The site on this HEAT repeat domain-containing protein from Marinilactibacillus posed a problem of mixed chemistry. Acidic side chains and lysines lay beside a tyrosine, a phenylalanine and an isoleucine, so a binder had to cover nonpolar surface without stranding charges that would otherwise be satisfied by water.

The target sequence was: MDAETKMLFQLAKVNDWETQNKAFLLLIETVSNKADWVYEVWDKLVEDLSSSNIELRLRAGQLLSYLATSDTEKRILKVFPEIWNITYDLNHEFSVDLFQATWKIGLAGTEQRSMLFQAYEERFKETFIDLESNDEIVRFYILKNLIRLYEQLQDERTADLIQKLLYLESESRYKVNYQL

The starting design, a 70-residue minibinder, was: MKKKTLTQKLERIIVNGSLEELDNFFRKAKEVDYPVNLDSILEIYRQFKPQGSSFTEEEVREIVKKYIKN

Modelled complex:
């Protein structure tokens, strides 16, 4: 990892919000490309998923999601449940940013995509079991994430899941309109 | 159930809810084909029953079994 990237990781943890946020945004651009140094930072990012600081948890989840395509050992499979649990930390707009990053995991490989699809489908279905204020937003971003993935992959499995979830959405609207 | 939010909703029903609310919860889960594991649900019930549940483990078992049948 070059000296500039090392400095960005250090600056992303300083107390000044403007400095840390700018460093984080530059890190996101950096990790959007293949990172042959992924395992130099992996363990520290995983440790940050358990931080008492919500900002560190959310940023670590986003960085790990972007790094999944560089993760040749598939370590993301073990870590994803922790990342996904953070998306349930639910009263903040920055949960949306992590949520929107997770589709990148679907680009990493077939196993990672299958894991992601199971999480997306289960989460989508949960929104119909008991009502929450964010239910429509969660469903919207799941569909948006899957459409982004489909635009890259053009694969049948992603298309099939999108159609399944659109069907669930249309059935829900039917029941509300007829007070079922 | 591993999901924090859905587990919290089930906990609320167990502690402060009714059998009708519990039945509705699992009926809606079946309607969307949401995976439910009986042993996992009973573990959650046992964890939160001491806080004041008004229904028994057998009542929970009967409701869950009604909706997990293929």
């Amino acid at each position: 990892m070059d000296a500039e990237t090392k400095m960005l990781f250090q600056l992303a943890k300083v107390n000044d919000w403007e400095t840390q946020n700018k460093a984080f945004l530059l890190l996101i651009e950096t990790v959007s490309n293949k990172a042959d140094w992924v395992y130099e930072v992996w363990d520290k990012l995983v440790e940050d998923l358990s931080s008492s600081n919500i900002e560190l948890r959310l940023r670590a989840g986003q960085l790990l999601s972007y790094l999944a395509t560089s993760d040749t050992e598939k370590r993301i499979l073990k870590v994803f449940p922790e990342i996904w649990n953070i998306t349930y930390d639910l009263n903040h707009e920055f949960s949306v940013d992590l949520f929107q990053a997770t589709w990148k995991i679907g680009l990493a490989g077939t196993e990672q995509r299958s894991m992601l699809f199971q999480a997306y489908e289960e989460r989508f279905k949960e929104t119909f079991i008991d009502l929450e204020s964010n239910d429509e937003i969660v469903r919207f971003y799941i569909l948006k994430n899957l459409i982004r993935l489909y635009e890259q992959l053009q694969d049948e499995r992603t298309a099939d899941l999108i159609q399944k979830l659109l069907y669930l959405e249309s059935e829900s609207r039917y029941k509300v309109n007829y007070q079922l | 159930m591993k999901k924090k939010t859905l587990t919290q909703k089930l906990e609320r029903i167990i502690v402060n809810g009714s059998l009708e609310e519990l039945d509705n919860f699992f009926r809606k889960a079946k309607e969307v084909d949401y995976p439910v594991n009986l042993d996992s649900i009973l573990e959650i019930y046992r964890q939160f029953k001491p806080q004041g549940s008004s229904f028994t483990e057998e009542e929970v078992r009967e409701i869950v079994k009604k909706y997990i049948k293929n």

All structures and outcomes described here came from computational prediction and evaluation of the interface, not from measurement. Each mutant was built from, and compared with, the best design up to that point, called the reference. Initially, the binder's first helix faced the target's Glu126 and the loop bearing Ile129, Asp130 and Glu132. Its second helix and the following loop reached Ile129, Lys125 and neighbouring residues.

Mutating leucine 6 to glutamate and valine 32 to isoleucine was expected to hurt binding. In the reference, the binder's Leu6 rested on the target's Glu126 and Ile129, while Val32 lay against Lys125 and Phe128 and hydrogen-bonded to Lys125 through its backbone. The mutant could not be placed reliably, although a carboxylate next to Glu126 was a plausible source of repulsion.

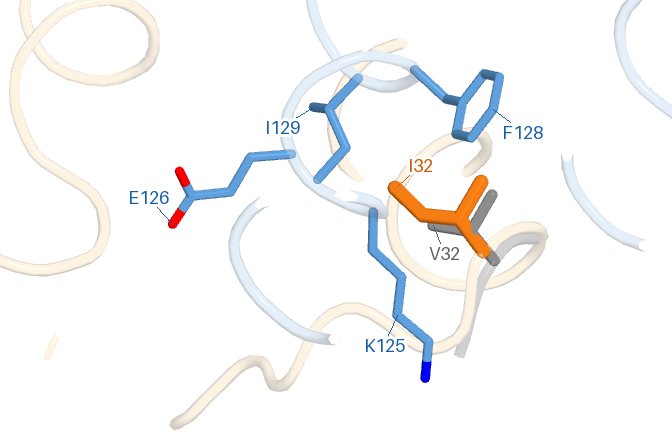
Valine 32 to isoleucine, overlaid on the reference pose near target Lys125, Phe128 and Ile129, with the old side chain gray, the new one orange and target residues blue. These views use one predicted model apiece and draw its polar contacts as dashes; the discussion ignores those that don't recur across predictions.

The combination of leucine 6 to alanine, valine 32 to arginine and lysine 66 to arginine was also expected to hurt, and its binding geometry was uncertain. Alanine would have covered less of the target's Ile129, and arginine at 32 would have brought positive charge toward Lys125. The binder's Lys66, in the fourth helix, had made no consistent contact.

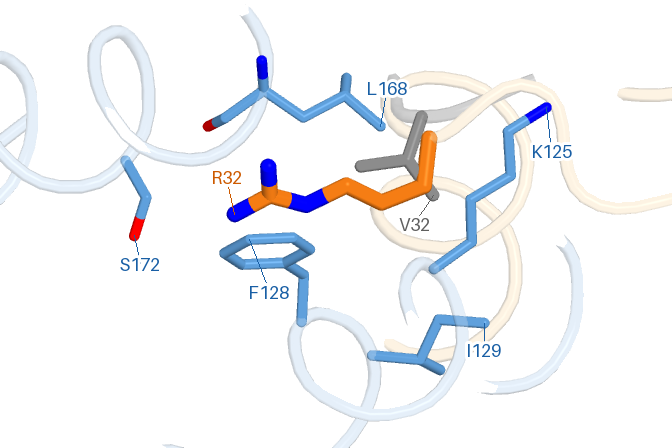
Valine 32 to arginine, superimposed on the reference pose near target Lys125, Phe128 and Leu168.

With lysine 28 to arginine and valine 32 to proline, the expected effect was harmful. Both binder positions lay in the second helix, where Lys28 leaned on the target's Ile129. No dependable complex emerged, but proline may have distorted the helix end whose backbone engaged Lys125.

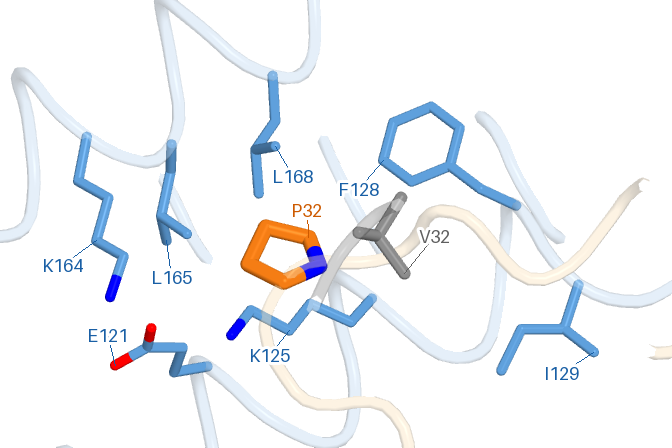
Valine 32 to proline, overlaid on the reference pose near target Lys125, Phe128 and Ile129.

Threonine 5 to lysine, together with alanine 29 to isoleucine, was expected to make little difference. The binder's Thr5 had only grazed the target's Tyr88 and Glu132, whereas lysine formed a salt bridge with Glu132, and Ile29 touched Ile129 as alanine had. The binder shifted, bringing Val32 onto Ile129 but costing Lys9 its hydrogen bond to the Asp130 backbone. Gains and losses may have cancelled, and the reference was retained.

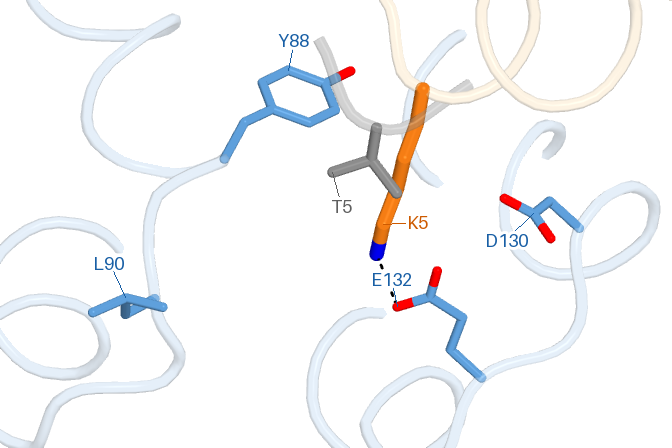
Threonine 5 to lysine, with target Tyr88, Asp130 and Glu132.

Changing lysine 3 to arginine and lysine 28 to phenylalanine was expected to hurt. The binder's Lys3, in the N-terminal loop, had lain on the target's Tyr88 and paired with Glu122. Arginine preserved the charge and phenylalanine might have suited Ile129, but the mutant's position was too uncertain for contacts to explain the result.

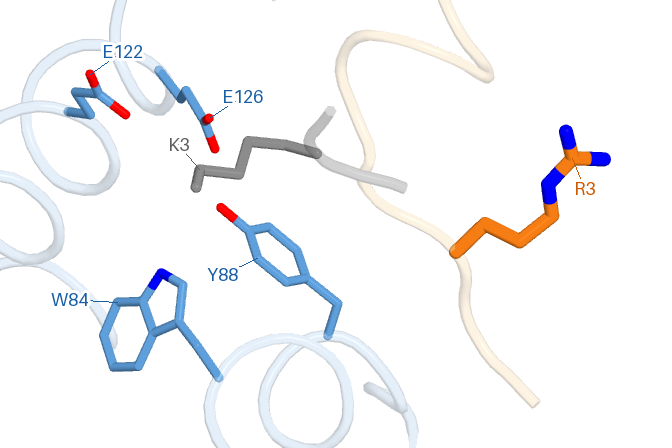
Lysine 3 to arginine, superimposed on the reference pose near target Tyr88, Glu122 and Glu126.

A mutant carrying lysine 9 to serine and valine 32 to isoleucine was likewise expected to hurt, with no well-defined docking. The binder's Lys9 had reached from the first helix to bond with the target's Asp130 backbone and form a salt bridge with Glu132. Serine was uncharged and probably too short to do the same, though its effect could not be separated from that of Ile32.

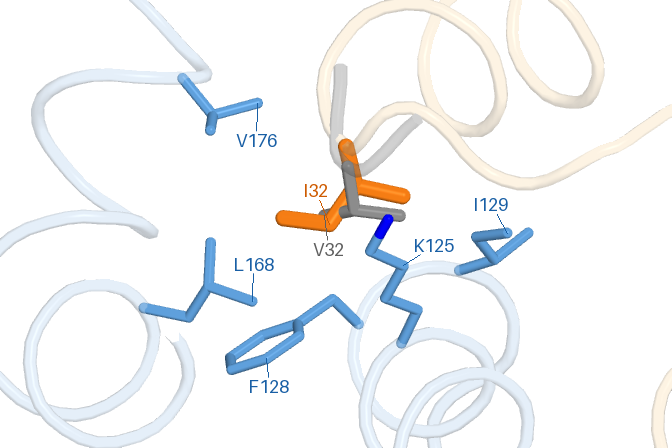
Valine 32 to isoleucine, with target Lys125, Phe128 and Leu168.

Threonine 5 to glycine and leucine 6 to methionine were jointly expected to help, and this mutant became the reference. The binder's Gly5 only brushed the target's Tyr88, and Met6 kept leucine's contacts with Glu126 and Ile129. Elsewhere, Arg12 gained a salt bridge to Glu132 and Tyr34 lost its packing against Lys125. A smaller residue beside a flexible hydrophobic one may have let the first helix settle more closely.

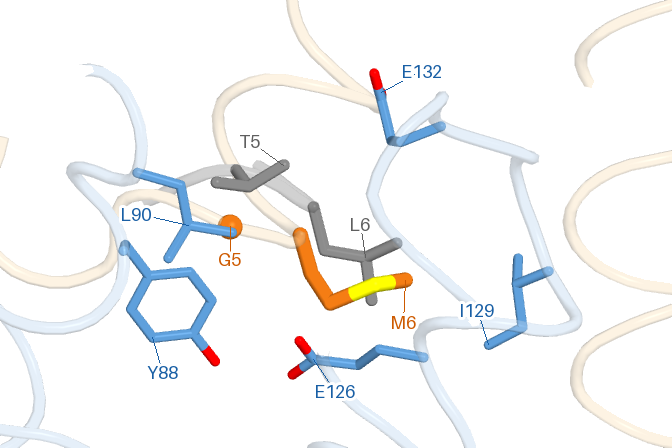
Threonine 5 to glycine and leucine 6 to methionine, with target Tyr88, Glu126, Ile129 and Glu132.

On its own, tyrosine 34 to tryptophan was expected to hurt. From the loop after the binder's second helix, Tyr34 had contacted the target's Glu122, Glu126 and Ile129 and hydrogen-bonded to Glu126. The mutant lacked a trustworthy placement, so the cause could only be inferred: the indole was bulkier and had no hydroxyl to offer Glu126.

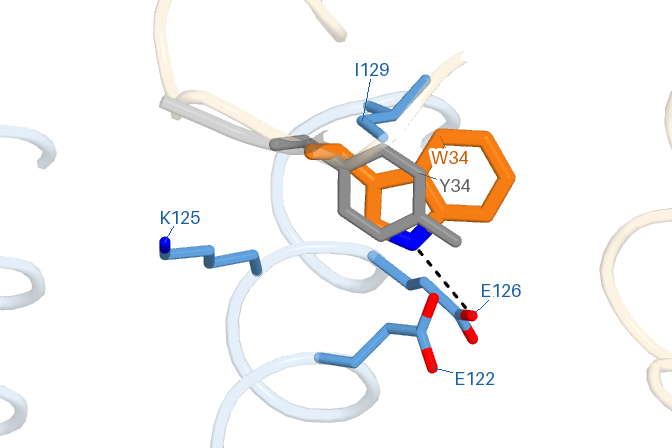
Tyrosine 34 to tryptophan, with target Glu122, Lys125, Glu126 and Ile129.

Methionine 6 to phenylalanine, paired with alanine 29 to aspartate, was expected to hurt severely. Both binder positions faced the target's Ile129. Although the complex could not be modelled with confidence, a rigid ring might have crowded that residue, and burying a carboxylate against it would probably have been costly.

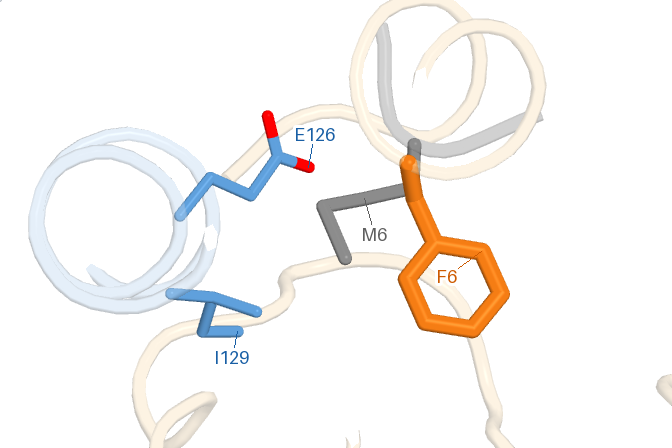
Methionine 6 to phenylalanine, overlaid on the reference pose near target Glu126 and Ile129.

The single mutation of lysine 3 to serine was expected to help and was carried forward. In the current reference, the binder's Lys3 merely skimmed the target's Asn85. Serine instead hydrogen-bonded to Tyr88 and Glu126, and the binder's Tyr34 regained its packing on Lys125. A short hydroxyl side chain apparently fitted here better than a long cationic one.

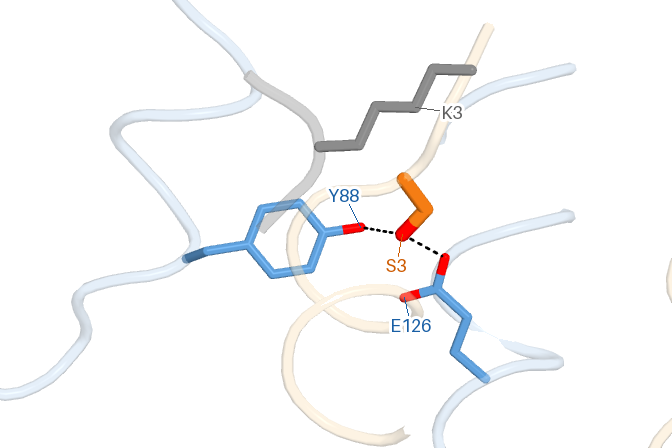
Lysine 3 to serine, with target Tyr88 and Glu126 and the earlier binder overlaid on the mutant's pose.

When lysine 4 to glutamate accompanied lysine 9 to arginine, the pair was expected to hurt. The binder's Glu4 kept contact with the target's Tyr88 but lost Asn85. Arg9 preserved backbone hydrogen bonds to Glu126 and Asp130 and added a salt bridge to Asp135, while Gln8 came to rest on Tyr88. However, Met6 left Glu126 and Ile129, and Val32 also left Ile129, suggesting that the lost packing outweighed the new ion pair.

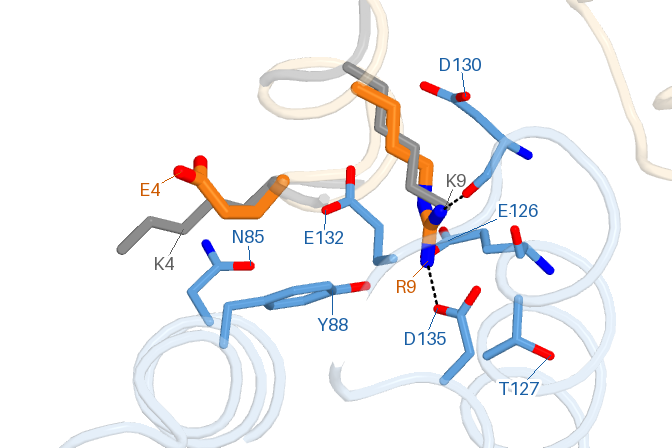
Lysine 4 to glutamate and lysine 9 to arginine, with target Asn85, Tyr88, Asp130 and Asp135.

Mutating glutamate 21 to glutamine and alanine 29 to valine was expected to help, giving a new reference. The binder's Ala29 now scarcely reached the target's Ile129, whereas valine sat against it, a natural pairing of branched hydrocarbons. Position 21 made no lasting contact either way, although removing its negative charge could have contributed near an acidic surface.

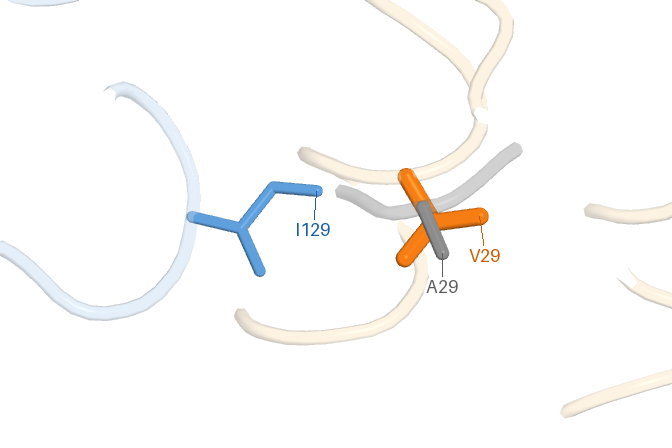
Alanine 29 to valine, with target Ile129.

Lysine 4 to leucine, glutamine 8 to arginine and proline 35 to valine were together expected to help, and all were kept. The binder's Leu4 lay on the target's Asn85 and Tyr88 as lysine had, perhaps offering the aromatic ring a better nonpolar partner. Arg8 came lightly into contact with Tyr88 and Asp89, while Val35 gave up proline's contact with Glu122. No single mutation could be credited.

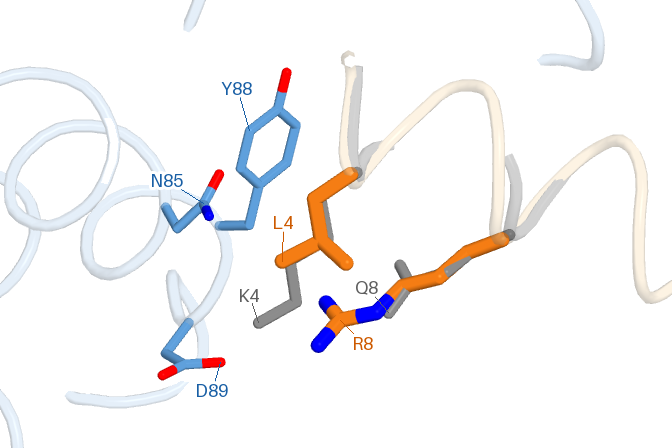
Lysine 4 to leucine and glutamine 8 to arginine, with target Asn85, Tyr88 and Asp89.

Isoleucine 41 to valine was expected to be essentially neutral and was not adopted. Neither side chain engaged the target from the binder's third helix, consistent with a conservative change away from the interface.

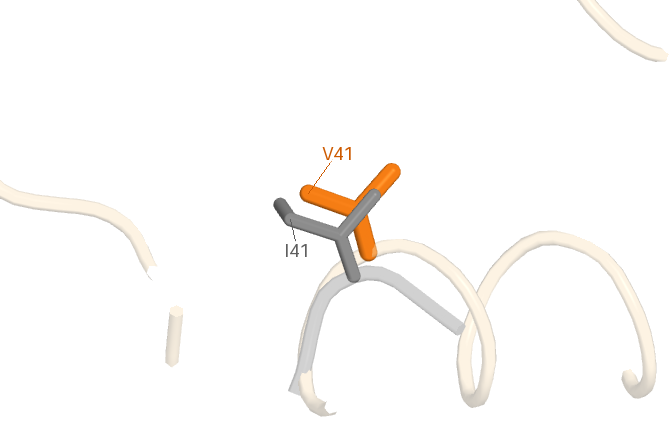
Isoleucine 41 to valine, with no target residue near enough to be shown.

For leucine 4 to glycine with arginine 12 to methionine, the expected harm was large. Glycine abandoned the target's Asn85 and Tyr88, and methionine could not replace the salt bridges from the binder's Arg12 to Asp130 and Glu132. Lys9 also lost a hydrogen bond to the Ile129 backbone. The first helix thus appeared to lose support at both ends of its contact surface.

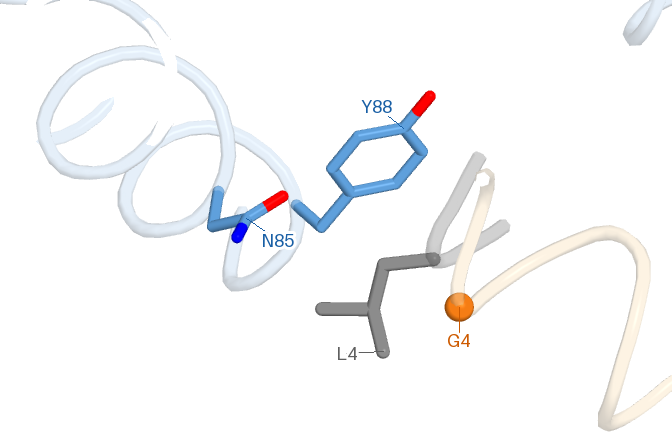
Leucine 4 to glycine, with target Asn85 and Tyr88.

Lysine 9 to isoleucine alone was expected to hurt. The binder's Lys9 had hydrogen-bonded to the backbone of the target's Glu126, Ile129 and Asp130 and lain against Asp130 and Glu132. Isoleucine, with no side-chain donor, retained only the packing on Asp130. A new salt bridge from the binder's Arg8 to Asp89 evidently did not compensate.

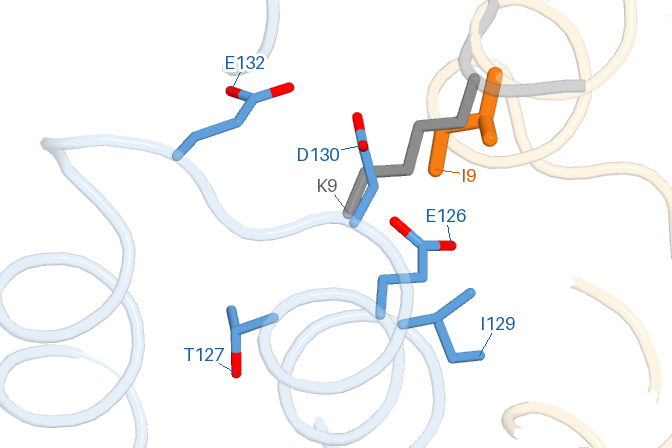
Lysine 9 to isoleucine, with target Glu126, Ile129, Asp130 and Glu132.

Combining leucine 4 to isoleucine with glutamate 31 to tryptophan was expected to hurt. The binder's Ile4 still touched the target's Tyr88 but no longer Asn85. In the second helix, Trp31 packed against Ser172 and Lys175, replacing glutamate's salt bridge to Lys175. Either loss could have been responsible.

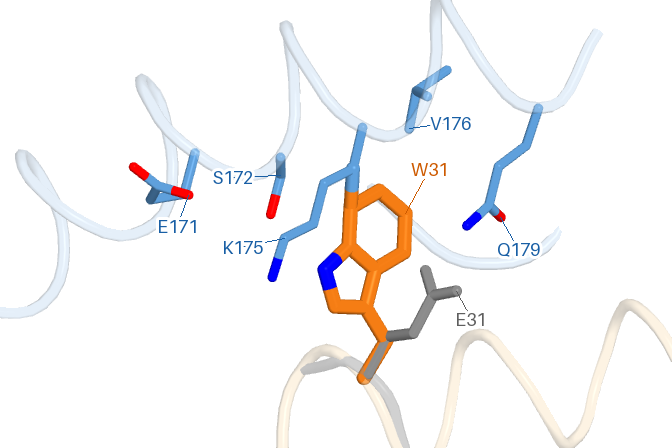
Glutamate 31 to tryptophan, with target Ser172 and Lys175.

The best design was therefore the mutant that introduced Leu4, Arg8 and Val35, having inherited Ser3, Gly5, Met6, Gln21 and Val29. It was predicted to bind far better than the starting design, with a confidently modelled interface.

Its sequence was: MKSLGMTRKLERIIVNGSLEQLDNFFRKVKEVDYVVNLDSILEIYRQFKPQGSSFTEEEVREIVKKYIKN

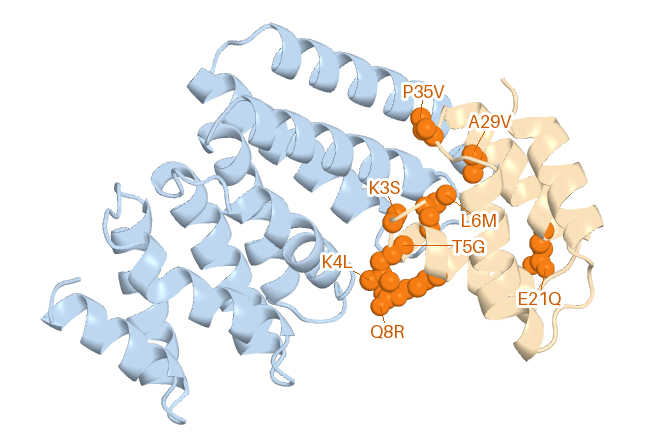
The final complex, with the target pale blue, the binder pale orange and side chains differing from the start shown as orange spheres.

Overall, the predictions favored a binder that surrounded the target's Ile129 with nonpolar surface from Met6, Phe25, the hydrocarbon stem of Lys28, Val29, Val32 and Tyr34. Around this centre, they favored a small hydroxyl at binder position 3 for Tyr88 and Glu126, leucine at 4 against Asn85 and Tyr88, lysine at 9 to bond with the target backbone, and tyrosine at 34 to bond with Glu126. Charges were matched at the rim, where the binder's Arg12 met Asp130 and Glu132 and its Glu31 met Lys175, while the backbone of Val32 and Asp33 held Lys125.

The predictions disfavored tryptophan at 34 and isoleucine at 9, each tested alone. With less certainty, because the mutations came in combination, they argued against acidic residues facing Ile129, a bulky ring at 6, any tested replacement of Val32, and removing the side chain at 4 or the charges at 12 and 31. An added salt bridge brought no net predicted benefit when existing packing or backbone hydrogen bonds were lost alongside it.